The target is the flagellar assembly factor FliW from Paenibacillaceae: MEISTVRFGKIEIQNTEIITFPQGIPGFEQLHQFVIIKPNLELPFSFLQSVEDGDVAFIVVSPFAFYPEYEFEISEDVKQELTIEEEADVLVWNIVSIRESLEDATINLLAPIILNNKDLLGKQIILQGTKYTVKQKLIPIEHSIMEGGDL

The starting design is a 64-residue minibinder with three helices: MSEEEIREVLESALRVAIEVTGRPAEEVALEVLILLAWFLRNKGKDKSAEEVKEEFRKFIEELR

Co-folded model of the target and the binder:
């Protein structure tokens, strides 16, 4: 099928690529069908593009590429809702955004998107009892991995 | 890296990305930030701001 998008123009997608979000995504509860668009396999991000509204897409990353110790438990209710039977069928995506300035790029570690990659069901969940926030820094500023001193 | 150094690297990288892609800054800004964050964590450890700027520039140019 063909869909029209603001960012990619007209793109061809297969019905087998469509991910269903039975409850939508918070703030976009009316949108239930999405596809992952990976513009280049070498890039560390993808787009979660709405099939139903070509103006709506989220930039998503695997959180483990940026926070290797990121971990959480998926409740039994969520596992049943998404028909999750094996950990190997689960993919995790987190939305990234810019706030006020370039160094304020953040990743939402409080609310991962859980995908059952076998059955193509997804849900954005909100973690409970966690240290993670919606505005975790994407760029490491405080503990410099670089030394200044250009002459 | 200090905040000032990060800003300089970002401005340089954004300028390169606009030139390489032909897309306006507001469309590519977050993409460049994600790439830089990934680059710093995976390739840029213990490098100077100038080293990061040059290596990241080459990395972006190779993605064309």
């Amino acid at each position: 099928m063909e869909i029209s998008t603001v960012r990619f123009g007209k793109i061809e997608i297969q019905n087998t690529e469509i991910i269903t979000f039975p409850q939508g995504i918070p703030g976009f509860e009316q949108l239930h069908q999405f596809v992952i668009i990976k513009p280049n396999l070498e890039l560390p991000f993808s787009f979660l593009q709405s099939v139903e509204d070509g103006d709506v897409a989220f930039i998503v990353v695997s959180p483990f590429a940026f926070y290797p110790e990121y971990e959480f438990e998926i409740s039994e209710d969520v596992k049943q809702e998404l028909t999750i039977e094996e950990e190997a069928d689960v993919l995790v995506w987190n939305i990234v955004s810019i706030r006020e300035s370039l160094e304020d790029a953040t990743i939402n570690l409080l609310a991962p998107i859980i995908l059952n990659n076998k059955d193509l069901l997804g849900k954005q969940i909100i973690l409970q009892g966690t240290k993670y926030t919606v505005k975790q820094k994407l760029i490491p500023i405080e503990h410099s991995i670089m030394e200044g001193g250009d002459l | 890296m200090s905040e000032e150094e990060i800003r300089e690297v970002l401005e340089s990288a954004l300028r390169v990305a606009i030139e390489v892609t032909g897309r306006p800054a507001e469309e590519v800004a977050l993409e460049v930030l994600i790439l830089l964050a990934w680059f710093l964590r995976n390739k840029g450890k213990d490098k100077s701001a100038e080293e990061v700027k040059e290596e990241f520039r080459k990395f972006i140019e190779e993605l064309r």

The site on FliW is mostly hydrophobic. Strand residues Ile59 and Val96 and the helical Phe66 are joined by loops carrying Leu43 to Phe45, Ile98, Leu102 and Leu138 to Ile141, with charges supplied by Arg7 and Glu103. The binder lays its second helix across this surface, while its first helix meets the target's Leu102, Ile139 and Ile141.

Every structure and every effect on binding here is computed, a judgment of a modelled interface rather than a measurement. Each variant is made from the current lead, the best design so far, and compared with it.

## Variant 1: Leu30Ile, Trp38Arg, Ala49Leu

In the binder's second helix, Leu30 rests on target Ile59 and Val96 to Ile98, and Trp38 lies against target Pro44 and Phe66. They become isoleucine and arginine, while Ala49, without a lasting contact in the third helix, becomes leucine.

The variant is predicted to bind worse, and it has no reliable placement on FliW. Trading an aromatic ring for a charge on a hydrophobic patch is a plausible cause, but the mutations cannot be separated.

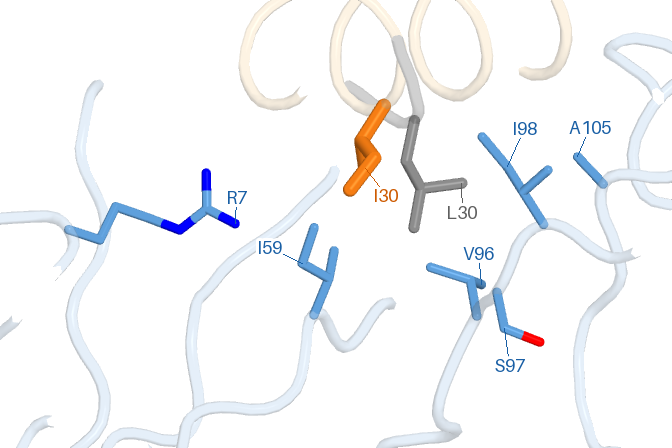
Leu30Ile laid onto the earlier design's pose, with the old side chain gray, the new one orange, and target residues including Ile59, Val96 and Ile98 blue. Dashes in these pictures mark polar contacts in a single prediction; only those that persist from model to model count as bonds in the text.

## Variant 2: Leu30Arg

Binder Leu30 now changes alone, bringing arginine to its spot against target Ile59, Val96 and Ile98. Predicted binding is far worse, and the docking becomes uncertain. Burying a charge among these nonpolar side chains is probably costly, and the target's nearby Arg7 may add repulsion.

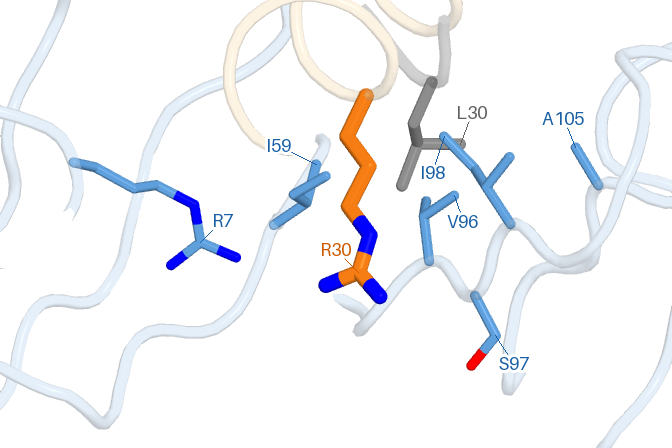
Leu30Arg with target Arg7, Ile59, Val96 and Ile98.

## Variant 3: Leu33Met, Ile34Arg

Midway along the second helix, Leu33 touches target Ile98, Leu102, Ala105 and Ile139, and Ile34 touches target Phe45, Phe66, Val96 and Leu138. With methionine and arginine in their places, the design is predicted to bind far worse. No dependable complex emerges. Arginine in such oily surroundings is the likelier culprit, though methionine may contribute.

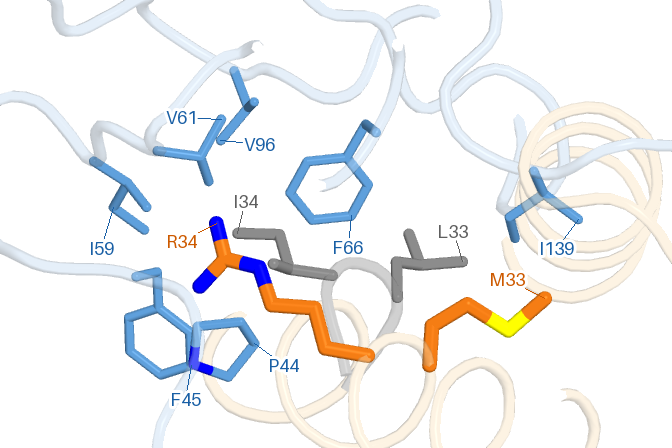
Ile34Arg and Leu33Met laid onto the earlier design's pose, near target Phe45, Phe66, Val96 and Ile139.

## Variant 4: Leu33Ala

Alanine cuts binder Leu33, which reaches target Ile98, Leu102, Ala105 and Ile139, back to a methyl group. This variant is predicted to bind far better and becomes the current lead.

Ala33 only grazes target Leu102, Ala105 and Ile139, and binder Arg41 loses its hydrogen bond to the backbone of target Leu138. The contacts alone do not explain the gain. Perhaps leucine crowds the target's loops, and a small residue lets the helix settle.

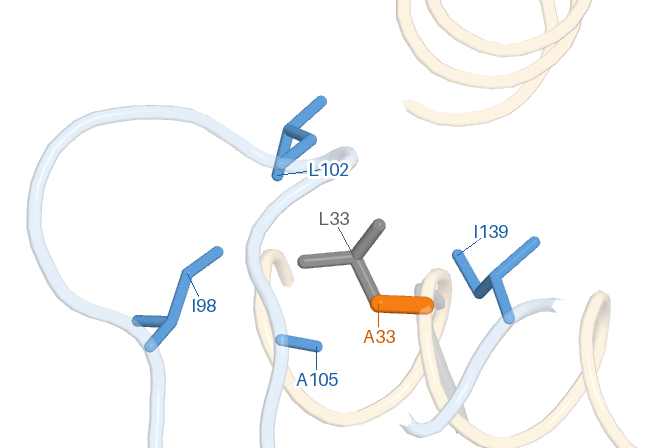
Leu33Ala with target Ile98, Leu102, Ala105 and Ile139.

## Variant 5: Leu14Phe

Leu14, in the binder's first helix, leans on target Leu102. Swapping it for phenylalanine gives worse predicted binding. The ring meets the same residue and finds no new partner, while binder Ile6 and Ile34 lose touch with target Ile139 and Val61, respectively. The added bulk may nudge the binder out of position.

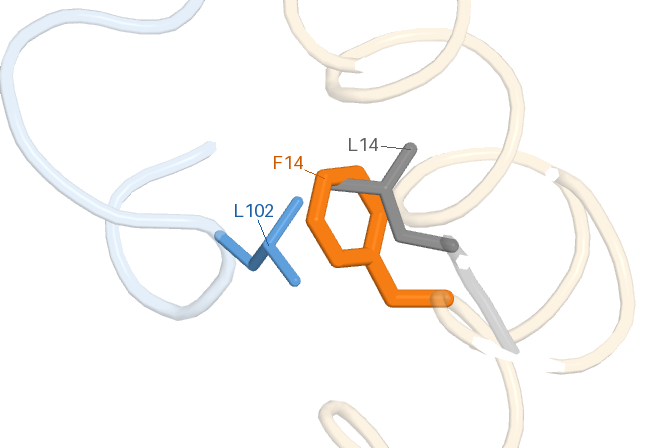
Leu14Phe beside target Leu102.

## Variant 6: Ser2Thr, Ala13Gly, Ala33Leu

Binder Ala33, in light contact with target Leu102, Ala105 and Ile139, returns to leucine. Binder Ser2 and Ala13, neither steadily touching FliW, become threonine and glycine. The result is predicted to bind worse.

Leu33 now presses on target Ile98, Leu102, Glu103 and Ala105, so more contact again accompanies a poorer outcome. That fits crowding, although glycine could also destabilize the first helix.

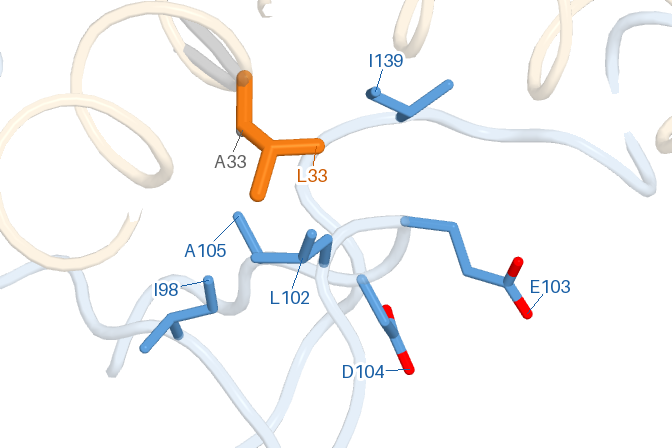
Ala33Leu among target Ile98, Leu102, Glu103 and Ala105.

## Variant 7: Glu31Trp

Glu31, in the second helix, forms a salt bridge with target Arg7 and lies against target Phe45. With tryptophan there, the design is expected to bind worse. The new ring reaches target Phe45 and Phe47, but the salt bridge is gone. Extra aromatic packing apparently cannot replace the charge pair.

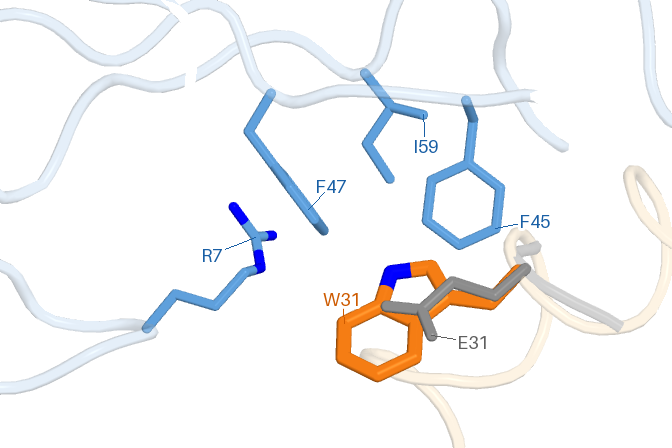
Glu31Trp with target Arg7, Phe45 and Phe47.

## Variant 8: Ala37Ile

Binder Ala37 points from the second helix toward target Phe66, Leu138 and Ile139. Enlarging it to isoleucine makes predicted binding far worse.

Isoleucine keeps those neighbours, but binder Met1 loses its backbone hydrogen bond with target Glu142, and binder Ile6 leaves target Ile139. The branched side chain may wedge this target loop away from the binder.

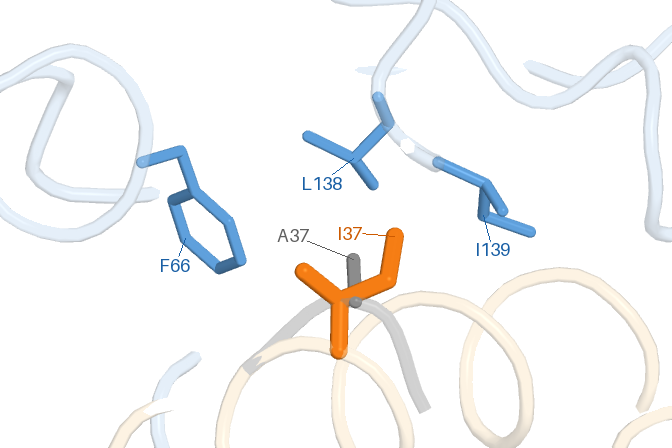
Ala37Ile against target Phe66, Leu138 and Ile139.

## Variant 9: Ala37Trp

The same alanine, facing target Phe66, Leu138 and Ile139, becomes tryptophan. This variant is also predicted to bind far worse, and its position on FliW is unresolved. Both replacements are hydrophobic, so size is the likely problem: there seems to be room for little more than a methyl group.

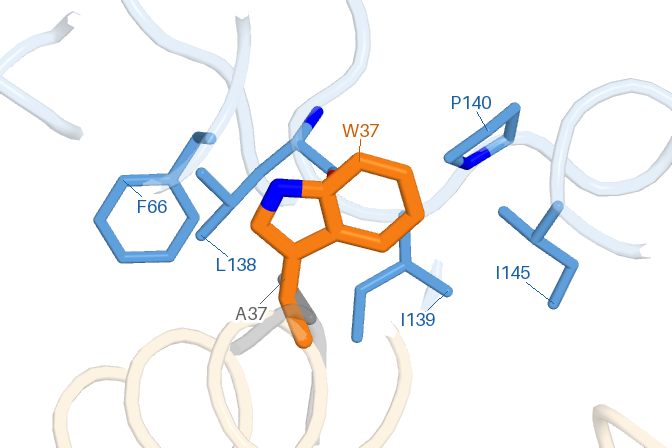
Ala37Trp with target Phe66, Leu138, Ile139 and Pro140.

## Variant 10: Arg23Tyr

Arg23 sits in a binder loop, close to the like charge of target Arg7. Replacing it with tyrosine yields a design predicted to bind worse.

Tyr23 finds no consistent partner, and binder Ile34 loses contact with target Val61 and Leu138. Removing an apparent repulsion does not help here, and the local contacts do not say why.

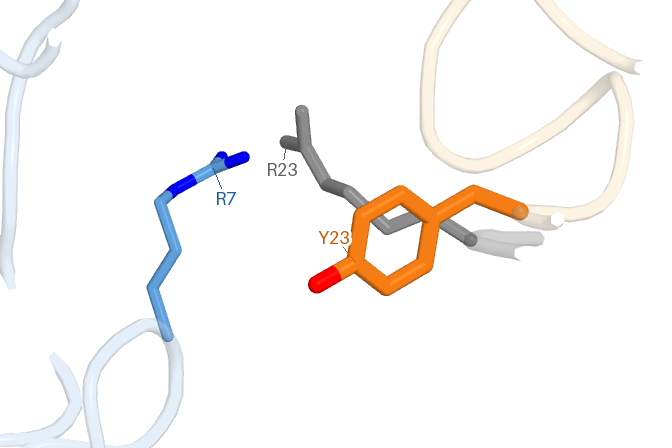
Arg23Tyr near target Arg7.

## Variant 11: Ala33Leu, Ala37Ser, Trp38Ile

These mutations all fall in the second helix, where Ala33 skims target Leu102, Ala37 fits against target Phe66, Leu138 and Ile139, and Trp38 covers target Pro44 and Phe66. Predicted binding is far worse, with no trustworthy docked arrangement. Renewed crowding at 33, a hydroxyl in a nonpolar spot at 37 and the missing ring at 38 could each play a part.

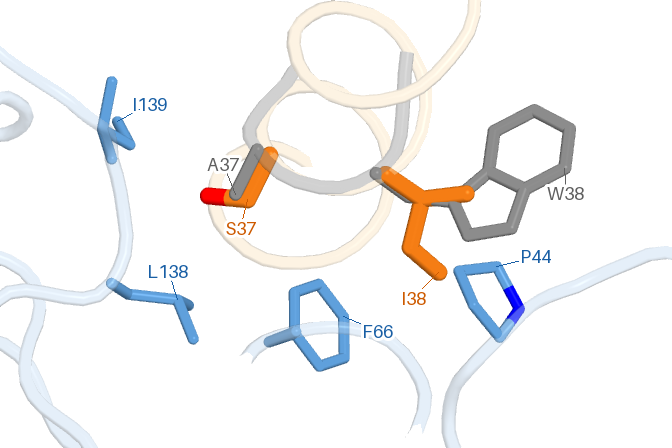
Ala37Ser and Trp38Ile laid onto the earlier design's pose, with target Pro44, Phe66, Leu138 and Ile139.

## Variant 12: Ser2Thr, Leu30Ile, Trp38Phe

Each swap here is conservative. Binder Ser2 has no regular partner, Leu30 sits on target Ile59 and Val96 to Ile98, and Trp38 meets target Pro44 and Phe66. The variant is predicted to bind worse.

Ile30 and Phe38 keep the old partners, Phe38 adds target Ala65, and Thr2 brushes target Ile141 and Glu142. Nothing there explains the decline, though exact side-chain shape may matter.

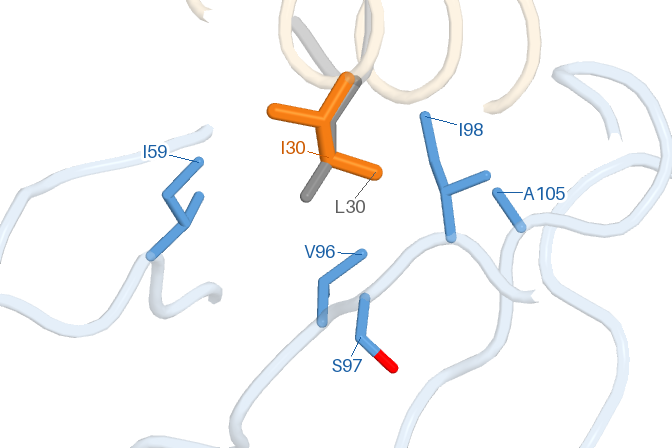
Leu30Ile over target Ile59, Val96, Ser97 and Ile98.

## Variant 13: Val9Ile, Val28Ile, Ile34Val

Binder Val9 and Val28, off the interface in the first and second helices, grow to isoleucine. Ile34, which touches target Phe45, Val61, Phe66, Val96 and Leu138, shrinks to valine. The design is predicted to bind better, and all three mutations join Leu33Ala in the current lead.

Val34 keeps only target Phe45 and Val96. Binder Glu31 gains target Phe47, and binder Arg41 regains its hydrogen bond to target Leu138. A smaller residue may seat the helix better, or the isoleucines may firm up the binder's own packing.

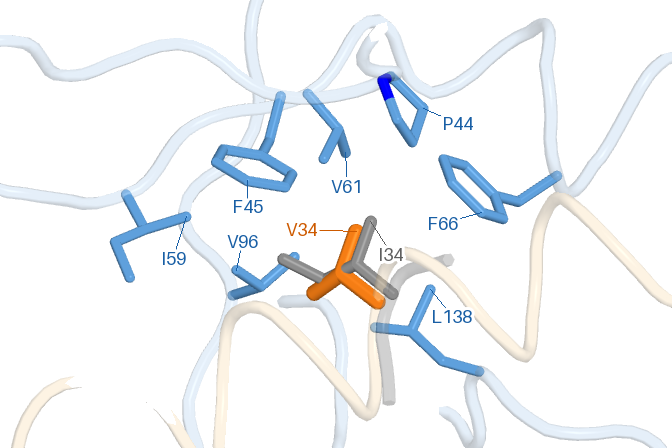
Ile34Val with target Phe45, Val61, Phe66, Val96 and Leu138.

## Variant 14: Leu30Met, Ala33Lys

Methionine replaces binder Leu30 on the patch around target Ile59 and Val96, and lysine replaces Ala33 beside target Leu102, Ala105 and Ile139. The pair is predicted to bind far worse, and the binder cannot be placed with confidence. A long, charged residue at 33 runs against that position's apparent preference for something small, though methionine may share the blame.

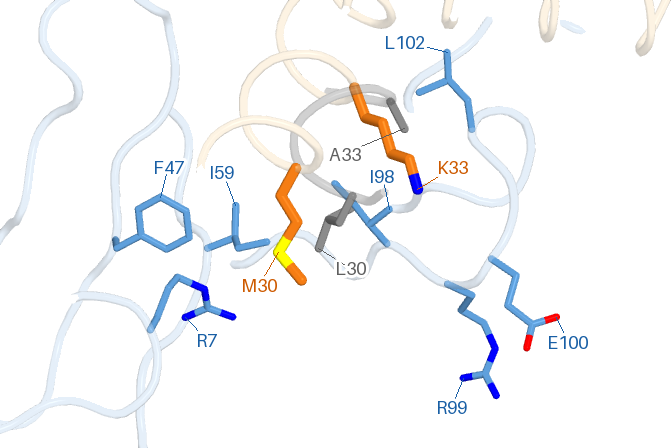
Leu30Met and Ala33Lys with target Ile59, Ile98, Arg99 and Leu102.

## Variant 15: Arg7Gln, Leu14Ala

The binder's own Arg7, in the first helix, forms a salt bridge with target Glu103, while its Leu14 lightly touches target Leu102. Changing them to glutamine and alanine worsens predicted binding.

Gln7 hydrogen-bonds to target Glu103, and Ala14 still grazes target Leu102. Giving up the charge pair is a reasonable explanation, but it is not tested alone.

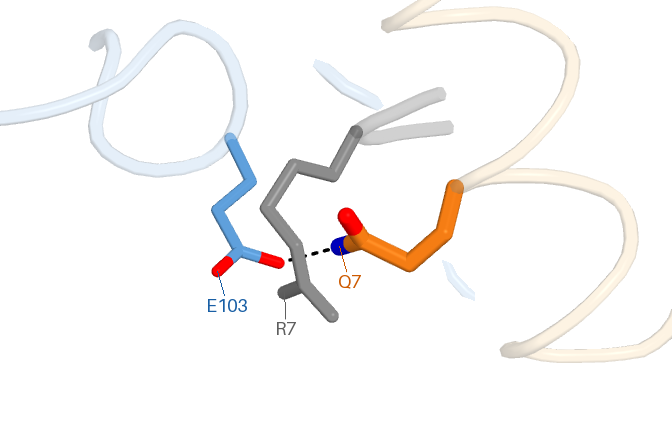
Binder Arg7Gln beside target Glu103.

## Variant 16: Ala29Asp, Glu31Asp

Aspartate goes into the second helix at Ala29, which just reaches target Leu102, and at Glu31, which pairs with target Arg7 and lies on target Phe45 and Phe47. The variant is expected to bind worse.

Asp31 keeps the salt bridge but loses target Phe47, and Asp29 sets a charge against hydrophobic target Leu102. Either could be responsible.

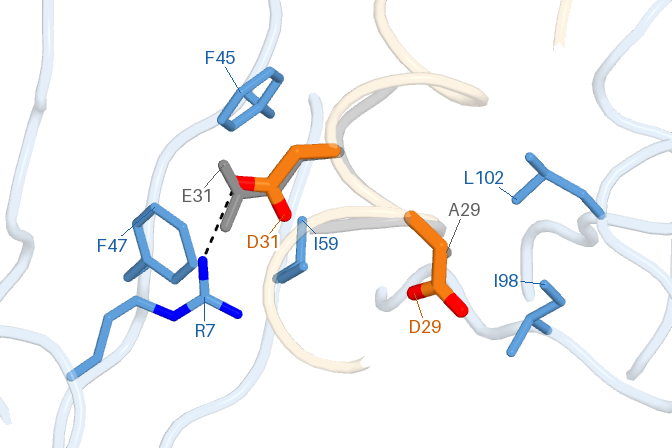
Glu31Asp and Ala29Asp with target Arg7, Phe45, Phe47 and Leu102.

## Variant 17: Met1Gln

The binder's first residue hydrogen-bonds through its backbone to target Glu142. With glutamine replacing methionine, predicted binding is about the same, and the current lead stays. Gln1 makes the same bonds, which probably explains the indifference, since they need no particular side chain.

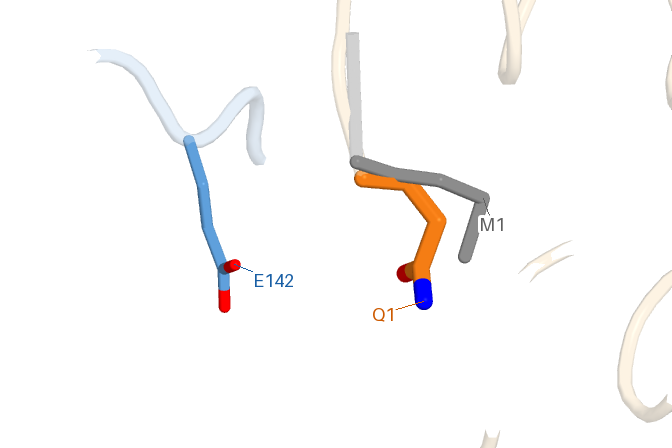
Met1Gln next to target Glu142.

## Variant 18: Leu14Phe, Glu31Asp

Phenylalanine replaces binder Leu14, at the edge of target Leu102, and aspartate replaces Glu31, the partner of target Arg7, Phe45 and Phe47. Together they are predicted to bind far worse.

Phe14 makes only glancing contact, and Asp31 again holds the salt bridge while losing target Phe47. Both mutations have appeared in poorer variants, so their costs may add, but these modest contact changes do not explain so large a drop.

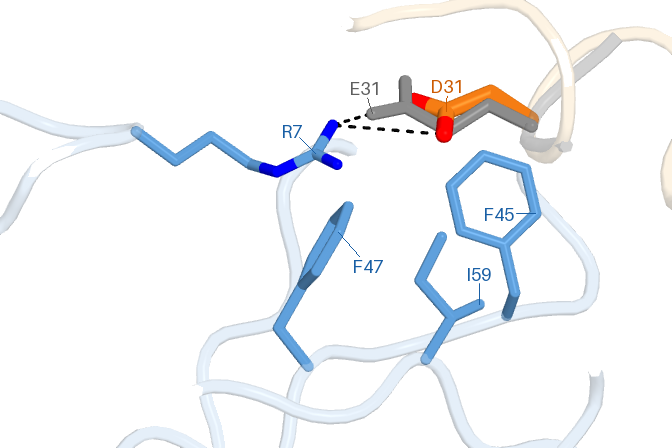
Glu31Asp with target Arg7, Phe45 and Phe47.

## Variant 19: Ile6Val, Leu36Tyr

Ile6, in the first helix, rests on target Ile139 and Ile141 and becomes valine. Leu36, in the second helix, has no stable contact with FliW and becomes tyrosine. The variant is predicted to bind better, and both mutations are kept.

Tyr36 now lies against target Ile139, which binder Ala37 no longer contacts, while Val6 only skims target Glu103 and Ile139 to Ile141. Valine may make room for the ring, though neither mutation can be credited separately.

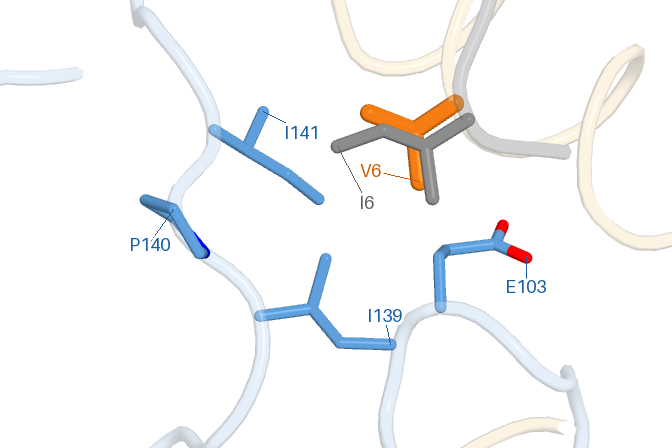
Ile6Val with target Glu103, Ile139, Pro140 and Ile141.

## What FliW wants from a binder

The best design overall is variant 19, which carries Ile6Val, Val9Ile, Val28Ile, Leu33Ala, Ile34Val and Leu36Tyr: MSEEEVREILESALRVAIEVTGRPAEEIALEVAVLYAWFLRNKGKDKSAEEVKEEFRKFIEELR

It is predicted to bind far better than the start, and its interface is modelled with confidence.

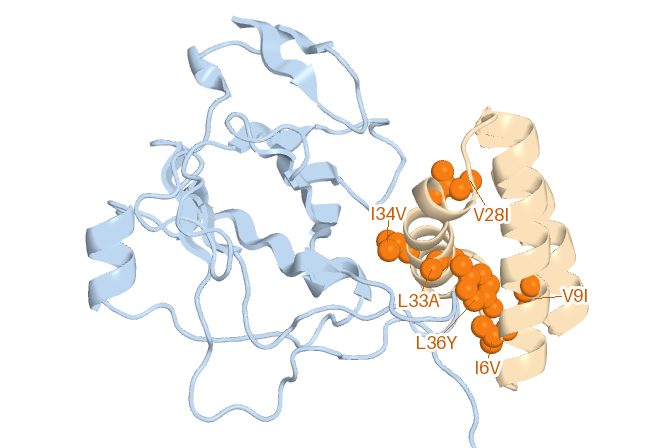
The final complex, with the target pale blue, the binder pale orange and side chains that differ from the start as orange spheres.

The predictions favor a closely fitted, largely hydrophobic second helix. Binder Leu30 covers target Ile59, Val96 and Ile98, binder Leu35 meets target Leu43 and Pro44, and binder Trp38 spans target Pro44 and Phe66. Between them, small side chains do best: alanine at 33 and 37, and valine at 34, although that valine arrives with other mutations. Tyrosine at 36, paired with valine at 6, suits target Ile139.

Polar contacts frame this core. The favored design pairs binder Glu31 with target Arg7 and binder Arg7 with target Glu103, while binder Arg41 hydrogen-bonds to the backbone of target Phe66 and Leu138. Binder Leu14 and Arg23 fare better than the replacements tried, and position 1 accepts glutamine as readily as methionine.

The predictions argue against bulk at 33 or 37, a charge at 30, and giving up glutamate at 31. Variants with charges at 29, 33, 34 or 38 also fare poorly, though always alongside other changes. On this surface, a side chain that fits the available space appears to be worth more than one that simply touches more of the target.